Mutating a helical minibinder against aspartate 1-decarboxylase

Target, aspartate 1-decarboxylase: MLVTKLKSKIAYAKVTQTELFYVGSITIDENLMKRAALTENEKVQVVNINNGSRIETYVIKGEAGSGIIALNGPAARHAQVGDELFILSWAHIDPSIEELEPIIVELKK

Starting binder, 85 residues: SPEATEEELRERVAALYAKYGGEKAREIFEKEQAGMLRVLRERHGDEGVEQAIERLERDFADMSRAELEEFVRLAEERLAARAAQ

Structure prediction before any mutation:
Amino acid sequence: MLVTKLKSKIAYAKVTQTELFYVGSITIDENLMKRAALTENEKVQVVNINNGSRIETYVIKGEAGSGIIALNGPAARHAQVGDELFILSWAHIDPSIEELEPIIVELKK
Amino acid sequence: SPEATEEELRERVAALYAKYGGEKAREIFEKEQAGMLRVLRERHGDEGVEQAIERLERDFADMSRAELEEFVRLAEERLAARAAQ
């Protein structure tokens, strides 16, 4: 029996830009993606802790080391620059034969 | 050719804006999207661009009328702000 479990969470990711005139996506610094075990086009849940918005969108790779966190297209209306996000990824596992320890990347100490 | 393919993708996305936000939203998109689909395809390939366009339609389809109107209003404000520069 498969269950859905948290694979990774990027906590307190600060939005650096929004781009209304693009396809719906979230752009994330490639280095941050690697720390959170995210891949391009992976579906993620994006939670805006400033306004409570929750959306699902796809990850687009941002320039490594840039610090970019951008919400694009229709996703851009869910945040302002400076808002803090949780970016959640999920995996389907069989808990009888495997364990999943979520990767937590805390950007705010 | 890449240019003909990009033109097709641009029209598909423009048509999504028109379908959900009206002709004004289409005009705004056409003015503002130059090059972005090309960059997206260069980074993610044809399949990545297709997935992004499919997500865009789902995002629009999931919006209420009020949310769509808000999105169009924000797009108009952004365009007007750029024109005033």

The site on the target includes a stretch from T18 to G24, whose loop carries the hydrophobic and aromatic residues L20, F21, Y22 and V23. It also takes in the polar pair E40 and N41, the strand from Y58 to K61, and G73 with the helical residues P74 and R77. All structures and effects on binding here are computed predictions, not measurements.

Each mutant is built on the working design, meaning the best binder so far. The starting binder has no reliable placement on the target, so its residues cannot be assigned contacts.

Mutant 1. V13S/E67Q/F71K changes one position in binder helix 1 and two in helix 5, none with a known partner. In the computational screen, the set is predicted to weaken binding. The placement stays uncertain. Trading two hydrophobic side chains for polar ones may cost packing, but their effects cannot be separated. The starting binder remains the working design.

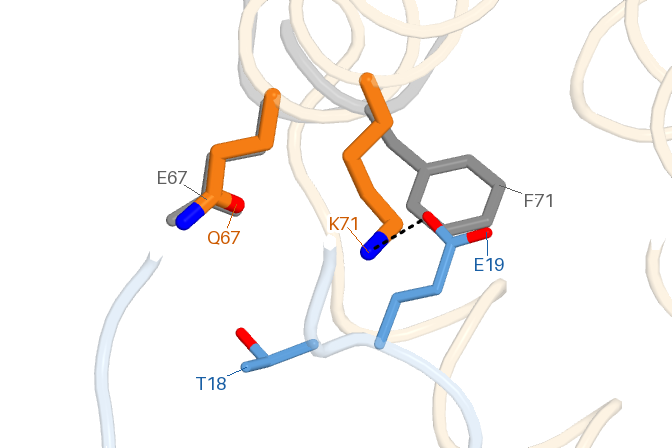
F71K and E67Q near target T18 and E19, with the old binder laid onto the new pose, old side chains in gray, new ones in orange and target residues in blue. Throughout, dashed lines are the polar contacts of just the one model drawn; only those that persist from model to model count as bonds in the text.

Mutant 2. A75V puts a branched side chain in place of a helix 5 alanine that has no assigned contact. Adding it is expected to make binding weaker. No dependable pose emerges to explain this, although valine generally suits a helix less well than alanine does. The mutation is dropped.

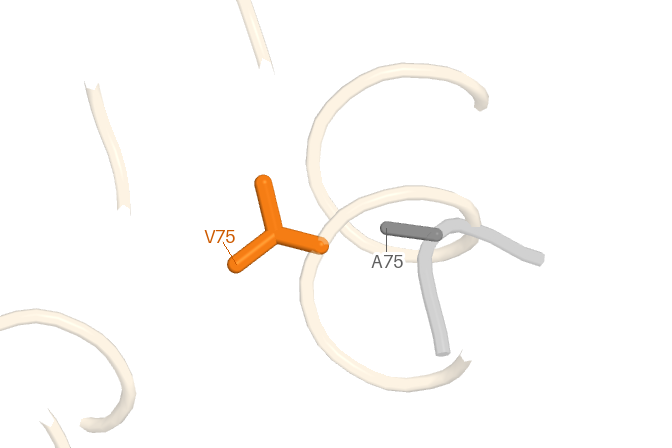
A75V, with the old binder laid onto the new pose and no target residue near enough to draw.

Mutant 3. E32Y/F60M adds an aromatic ring to helix 2 and removes one from helix 4, at positions whose partners are unknown. In a word, the prediction is worse. The binder still has no settled position, so neither mutation can be tied to a contact, and neither is kept.

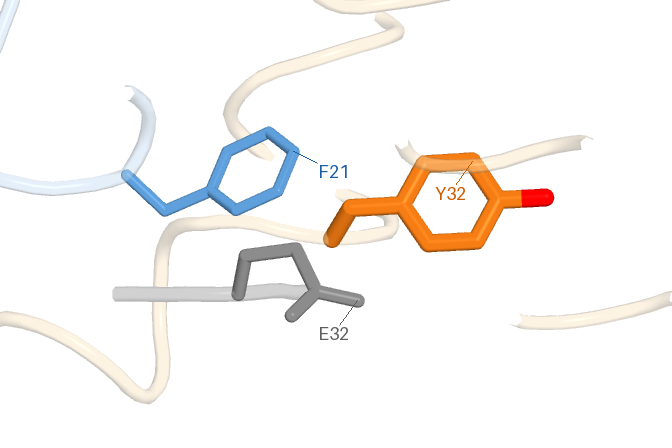
E32Y with target F21.

Mutant 4. R78L replaces a charged helix 5 residue, also without assigned contacts, with a hydrophobic one. The binder carrying it is predicted to underperform the working design. Its pose is too uncertain to supply a reason, and R78 stays.

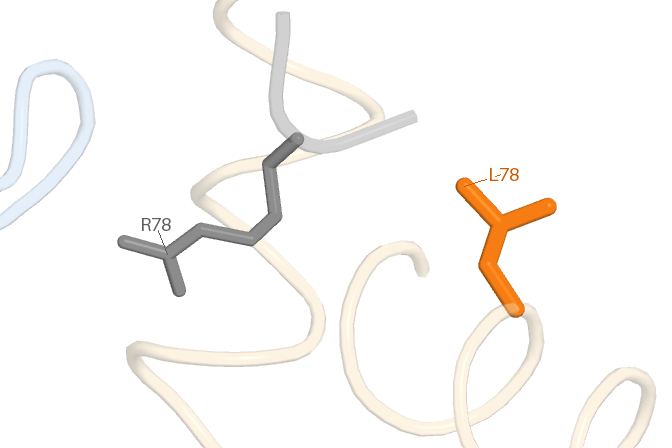
R78L, with the old binder overlaid on the new pose and no target residue within drawing distance.

Mutant 5. E70L exchanges an acidic helix 5 residue with no known partner for leucine. As a result, predicted affinity decreases. The extra hydrophobic surface does not settle the binder on the target, and the mutation is set aside.

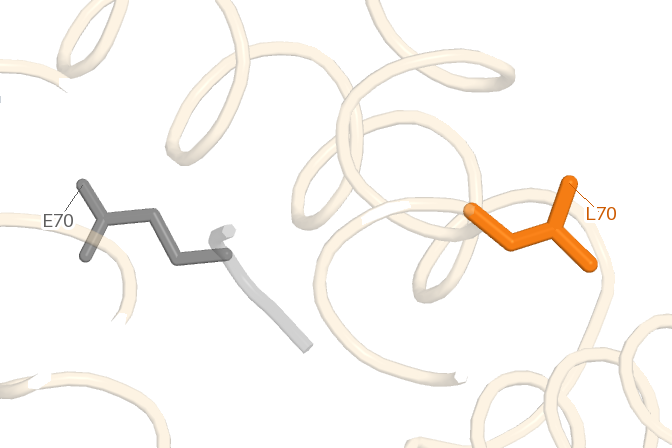
E70L, with the old binder laid onto the new pose and no target residue close enough to show.

Mutant 6. D59R/L79G reverses a charge in helix 4 and removes a side chain from helix 5, neither with defined contacts. The screen predicts weaker binding, again without a trustworthy pose. Glycine may loosen the helix, though the charge reversal could equally be responsible. Both are dropped.

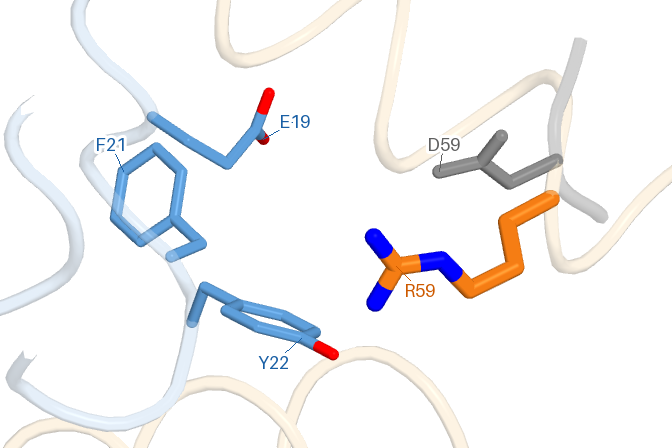
D59R with target E19, F21 and Y22, the old binder laid onto the new pose.

Mutant 7. R43E/I53F/R78Y alters helices 3, 4 and 5 at positions with unknown partners, removing two arginines and adding an acid and two rings. These mutations are expected to make binding weaker. The placement remains unresolved, so contacts offer no explanation, and the working design is unchanged.

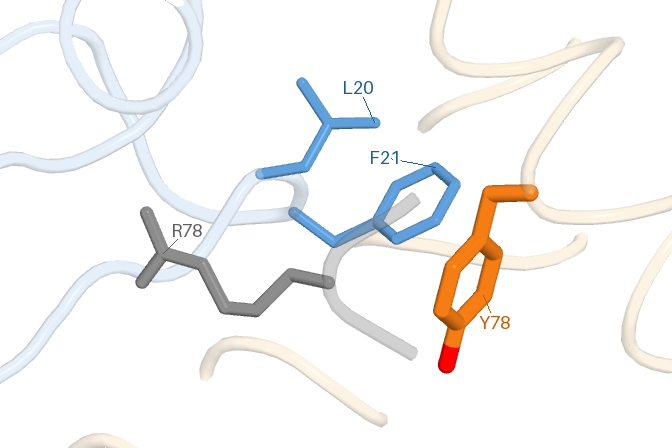
R78Y with target L20 and F21, the old binder laid onto the new pose.

Mutant 8. D59V swaps the helix 4 aspartate, which has no assigned contact, for a small hydrophobic residue. The computed verdict, in a word, is worse. There is no reliable pose to show why, and aspartate is retained.

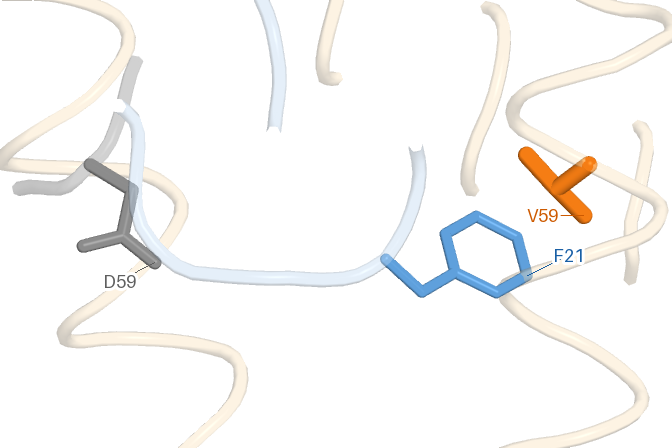
D59V with target F21, the old binder overlaid on the new pose.

Mutant 9. M63E puts a negative charge in place of a binder loop methionine whose partners are unknown. This binder falls short of the working design in predicted binding. Its position is also uncertain, so a need for a nonpolar residue here is only a guess. M63 stays.

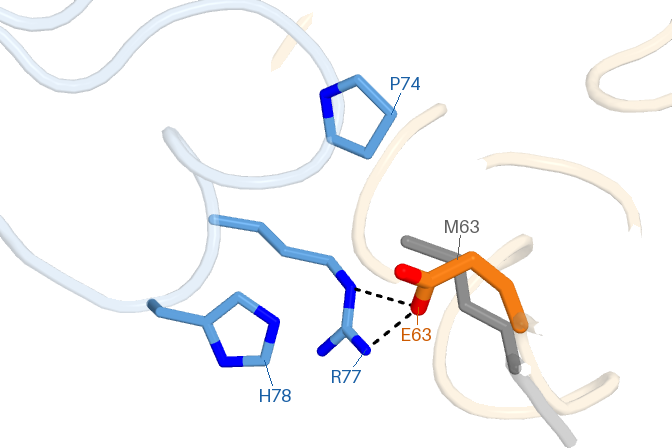
M63E with target P74, R77 and H78.

Mutant 10. H44Q/A75G/R78Q changes one position in helix 3 and two in helix 5, none with a known partner. As a result, predicted affinity increases, and the binder now takes a definite pose. Binder Q44 rests against target N41, while G75 just grazes target L20 and F21. Binder Q78 hydrogen bonds to target T18 and to the backbone at T18 and L20. A glutamine amide can both donate and accept hydrogen bonds, which plausibly suits exposed backbone, and glycine may leave room for the target loop. That would fit the earlier setbacks with leucine or tyrosine at 78 and valine at 75, but no single mutation can take the credit. All three enter the working design.

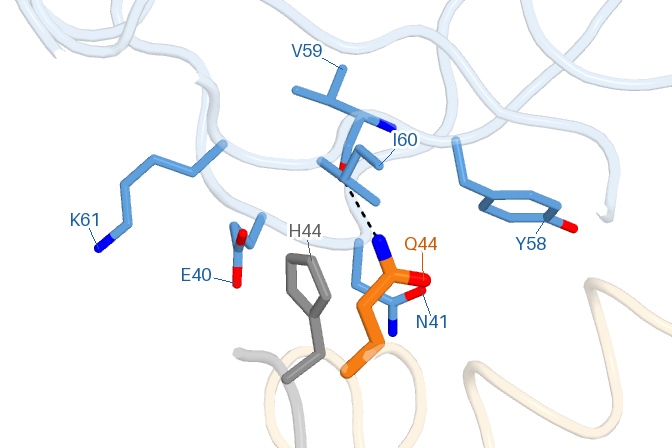
H44Q with target E40, N41 and Y58 through K61.

Mutant 11. L79A shortens a helix 5 residue that makes no lasting contact with the target. In the screen, it is predicted to strengthen binding. A79 makes no lasting contact either. Elsewhere, binder R55 gains packing against target T57, and binder R82 loses a hydrogen bond to the target T18 backbone. The benefit is probably indirect, perhaps a small change in how the helices sit. L79A is carried forward.

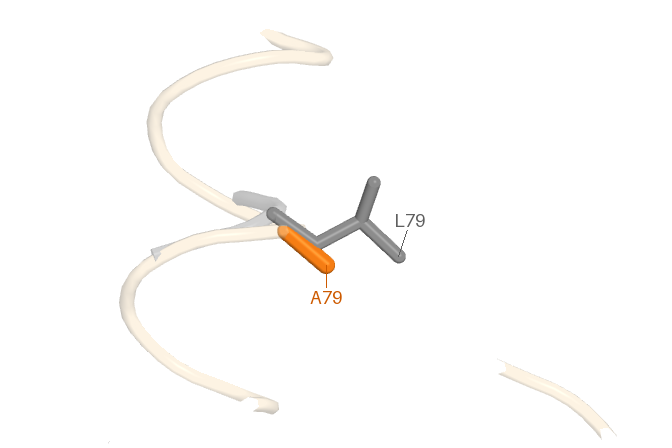
L79A, with no target residue near enough to draw.

Mutant 12. Y17F/Q33I/R43Y changes three interface residues. Binder Y17 and Q33 both lie against target F21, Y17 hydrogen bonds to the target Y22 backbone, and R43 bonds to the target K61 backbone. Adding these mutations is expected to make binding far weaker. None of the new residues holds a steady contact. Target F21 now meets binder F29, E32 and M36 and loses A25 and F71, while binder R55 leaves target T57. Losing the hydrogen bonds to backbone may let the binder slip across the site. The set is discarded.

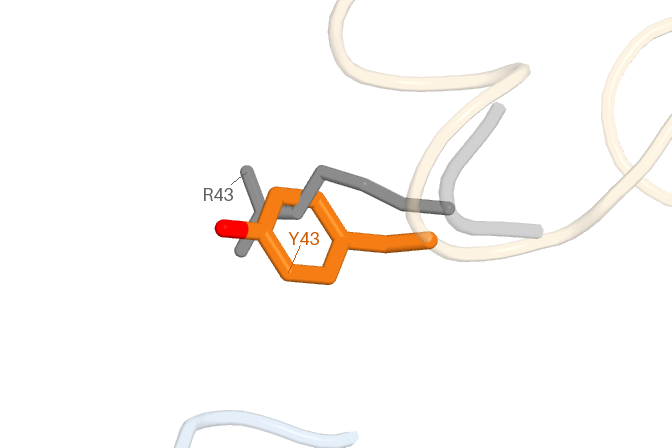
R43Y, with the old binder laid onto the new pose and no target residue close enough to draw.

Mutant 13. M36H/L40Y acts on helix 3, where M36 packs against target Y22 and V23, and L40 against target I60. In short, the prediction is much worse. H36 keeps Y22 and adds a backbone hydrogen bond to it, but loses V23. Y40 contacts Y22 and V23 instead of I60, and binder R55 loses its bond to the target E56 backbone and its packing on T57. Rigid, partly polar rings probably fit this patch less well than flexible nonpolar chains do. Neither mutation is kept.

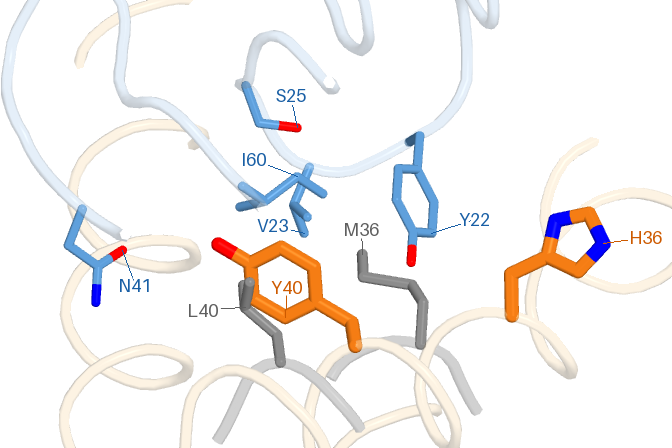
M36H and L40Y with target Y22, V23, S25, N41 and I60.

Mutant 14. R55Q/M63D changes a helix 4 arginine and the loop methionine. R55 lies along target E56 and T57 and bonds to the E56 backbone, while M63 touches target P74 and R77. This binder is predicted to underperform the working design by a wide margin, and it can no longer be placed reliably. Both replacements are shorter and may fail to reach the old partners, and aspartate offers little nonpolar surface for the proline. The working design stands.

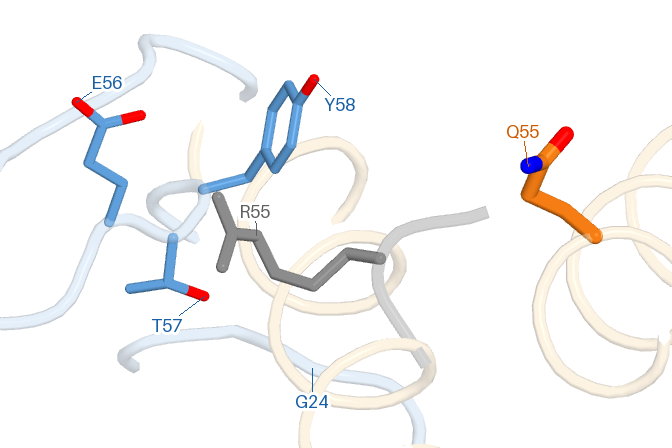
R55Q with target G24, E56, T57 and Y58, the mutant laid onto the earlier design's pose.

Mutant 15. F29Y/R55G/F71V spans helices 2, 4 and 5. F29 only brushes target F21, R55 contacts target E56 and T57, and F71 sits among target L20, F21, P74 and R77. With these mutations, predicted affinity falls sharply and the pose becomes uncertain. Valine is probably too small to bridge the target's loop and helix as phenylalanine does, although glycine within helix 4 or the added hydroxyl at 29 could also contribute. All three are dropped.

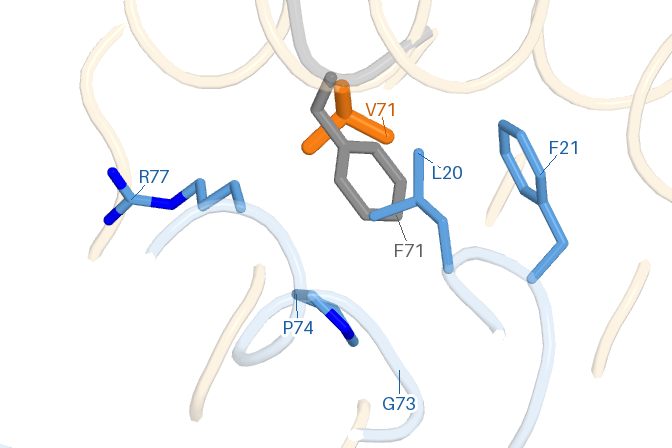
F71V with target L20, F21, G73, P74 and R77.

Mutant 16. G21L/R43K replaces a helix 1 glycine that has no steady target contact and the helix 3 arginine that bonds to the target K61 backbone. The screen predicts much stronger binding. K43 keeps that bond and also packs against target E40 and I60, while binder L21 lightly touches target F21. Binder Q33 trades packing on F21 for a hydrogen bond to its backbone and packing on target Y22. Binder R55 loses its E56 backbone bond and T57 contact, and binder E32 comes near the like charge of target E19. Lysine may fit more snugly beside E40 and I60 while remaining a positive donor, and leucine may steady helix 1. Their shares cannot be separated, and both join the working design.

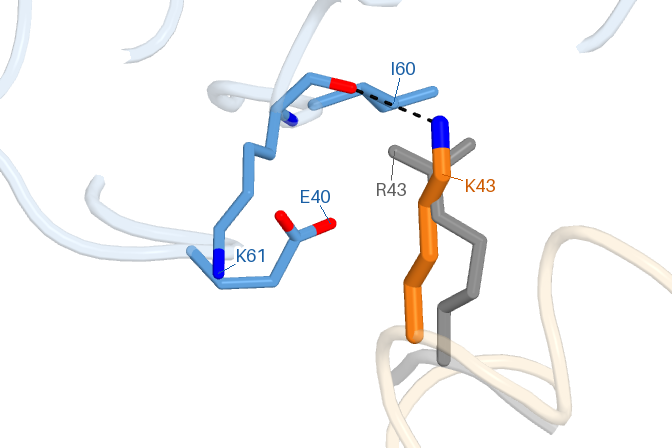
R43K with target E40, I60 and K61.

Mutant 17. E67F replaces the helix 5 glutamate that lies against target R77 and forms a salt bridge with it. Adding it is expected to make binding far weaker. F67 still touches R77 but cannot pair with its charge. Binder M63 shifts from target R77 to P74, and binder Q51 loses a hydrogen bond to target N41. The likely lesson is that packing alone cannot replace this salt bridge. E67 stays.

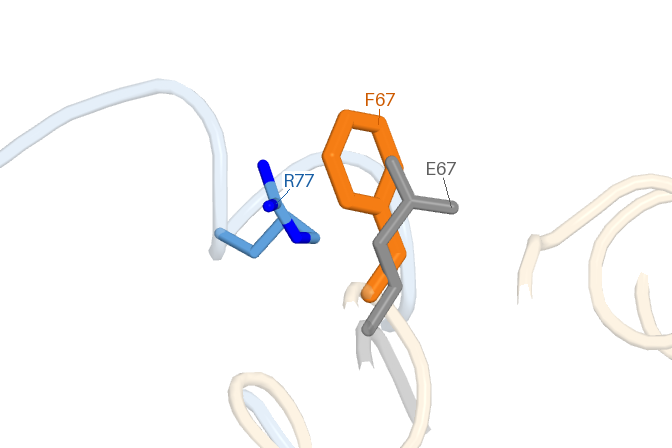
E67F with target R77.

Mutant 18. A52F enlarges a helix 4 alanine that sits against target V23. Summed up briefly, the prediction is far worse. F52 reaches both V23 and target I60, but binder L40 loses I60 and binder Q33 loses its bond to the target F21 backbone. New contacts from binder R55 to the target G24 backbone and from binder E76 to F21 do not compensate, nor does separating binder E32 from target E19. The ring probably crowds a space that alanine already fits, and it is not kept.

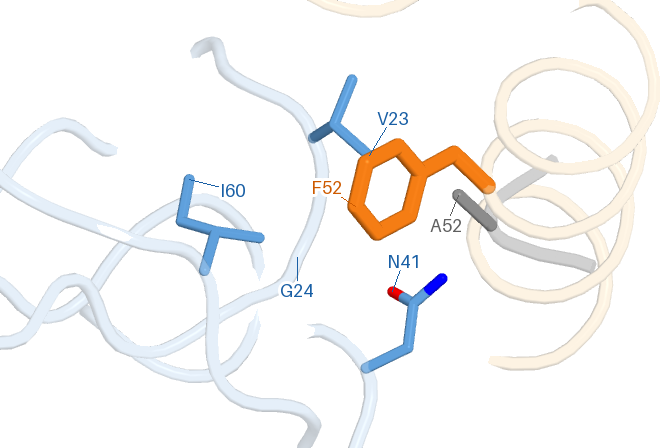
A52F with target V23, G24, N41 and I60.

Mutant 19. F29W/L40D/R55L changes helices 2, 3 and 4. F29 grazes target F21, L40 covers target I60, and R55 now hydrogen bonds to target N41 and lies against target Y58. As a result, predicted affinity drops steeply, and no dependable pose remains. A charge facing the hydrophobic I60 is a plausible cause, as is the loss of arginine's hydrogen bonding, and the larger ring at 29 may add to it. The set is discarded.

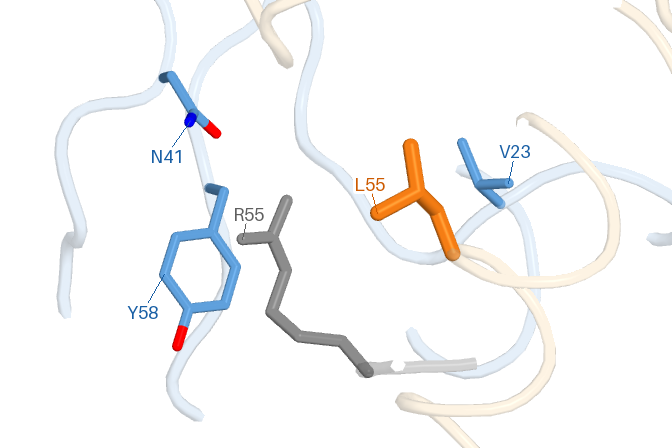
R55L with target V23, N41 and Y58, the mutant laid onto the earlier design's pose.

The best design overall is mutant 16, which carries G21L/R43K/H44Q/A75G/R78Q/L79A relative to the start. It is predicted to bind far better than the starting binder, and its interface is modelled with confidence.

Final sequence: SPEATEEELRERVAALYAKYLGEKAREIFEKEQAGMLRVLREKQGDEGVEQAIERLERDFADMSRAELEEFVRLGEEQAAARAAQ

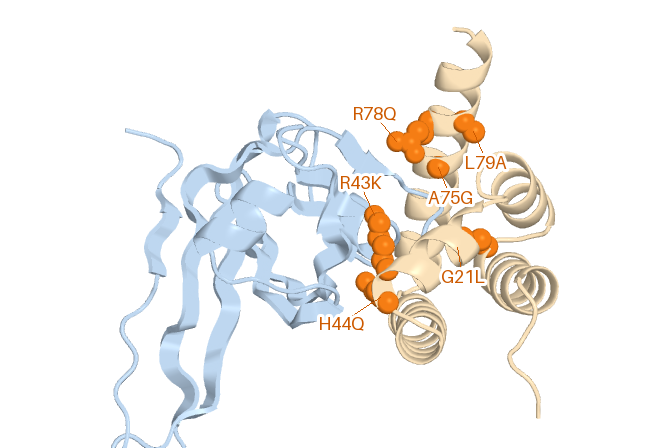
The whole final complex, with the target in pale blue, the binder in pale orange and the side chains that differ from the start as orange spheres.

Against this target, the predictions favor a nonpolar center with polar anchors around it. Binder Y17, A25, I28 and F71 gather around target F21, and the large ring of F71 also links target L20 to P74 and R77. Binder M36, A52 and L56 cover target V23, L40 covers I60, and L56, D59 and F60 meet P74. Flexible nonpolar side chains appear to suit positions 36, 40 and 63, and a small one suits 52.

Around that center, the predictions favor side chains that hydrogen bond to the target's backbone: binder Y17 to Y22, Q33 to F21, K43 to K61, Q44 to V59, and Q78 to T18 and L20. Binder Q51 and R55 bond to target N41. Opposite charges pair binder E67 with target R77 and binder R82 with target E19.

Single mutations give the clearest guidance: the predictions favor glutamate over phenylalanine at 67, alanine over phenylalanine at 52, and alanine over leucine at 79. Less certainly, because the changes come in groups, they argue against polar rings at 36 and 40, an acid at 40, shortening R55 or F71, and removing the hydrogen bonding groups of Y17 and Q33 or the positive side chain at 43.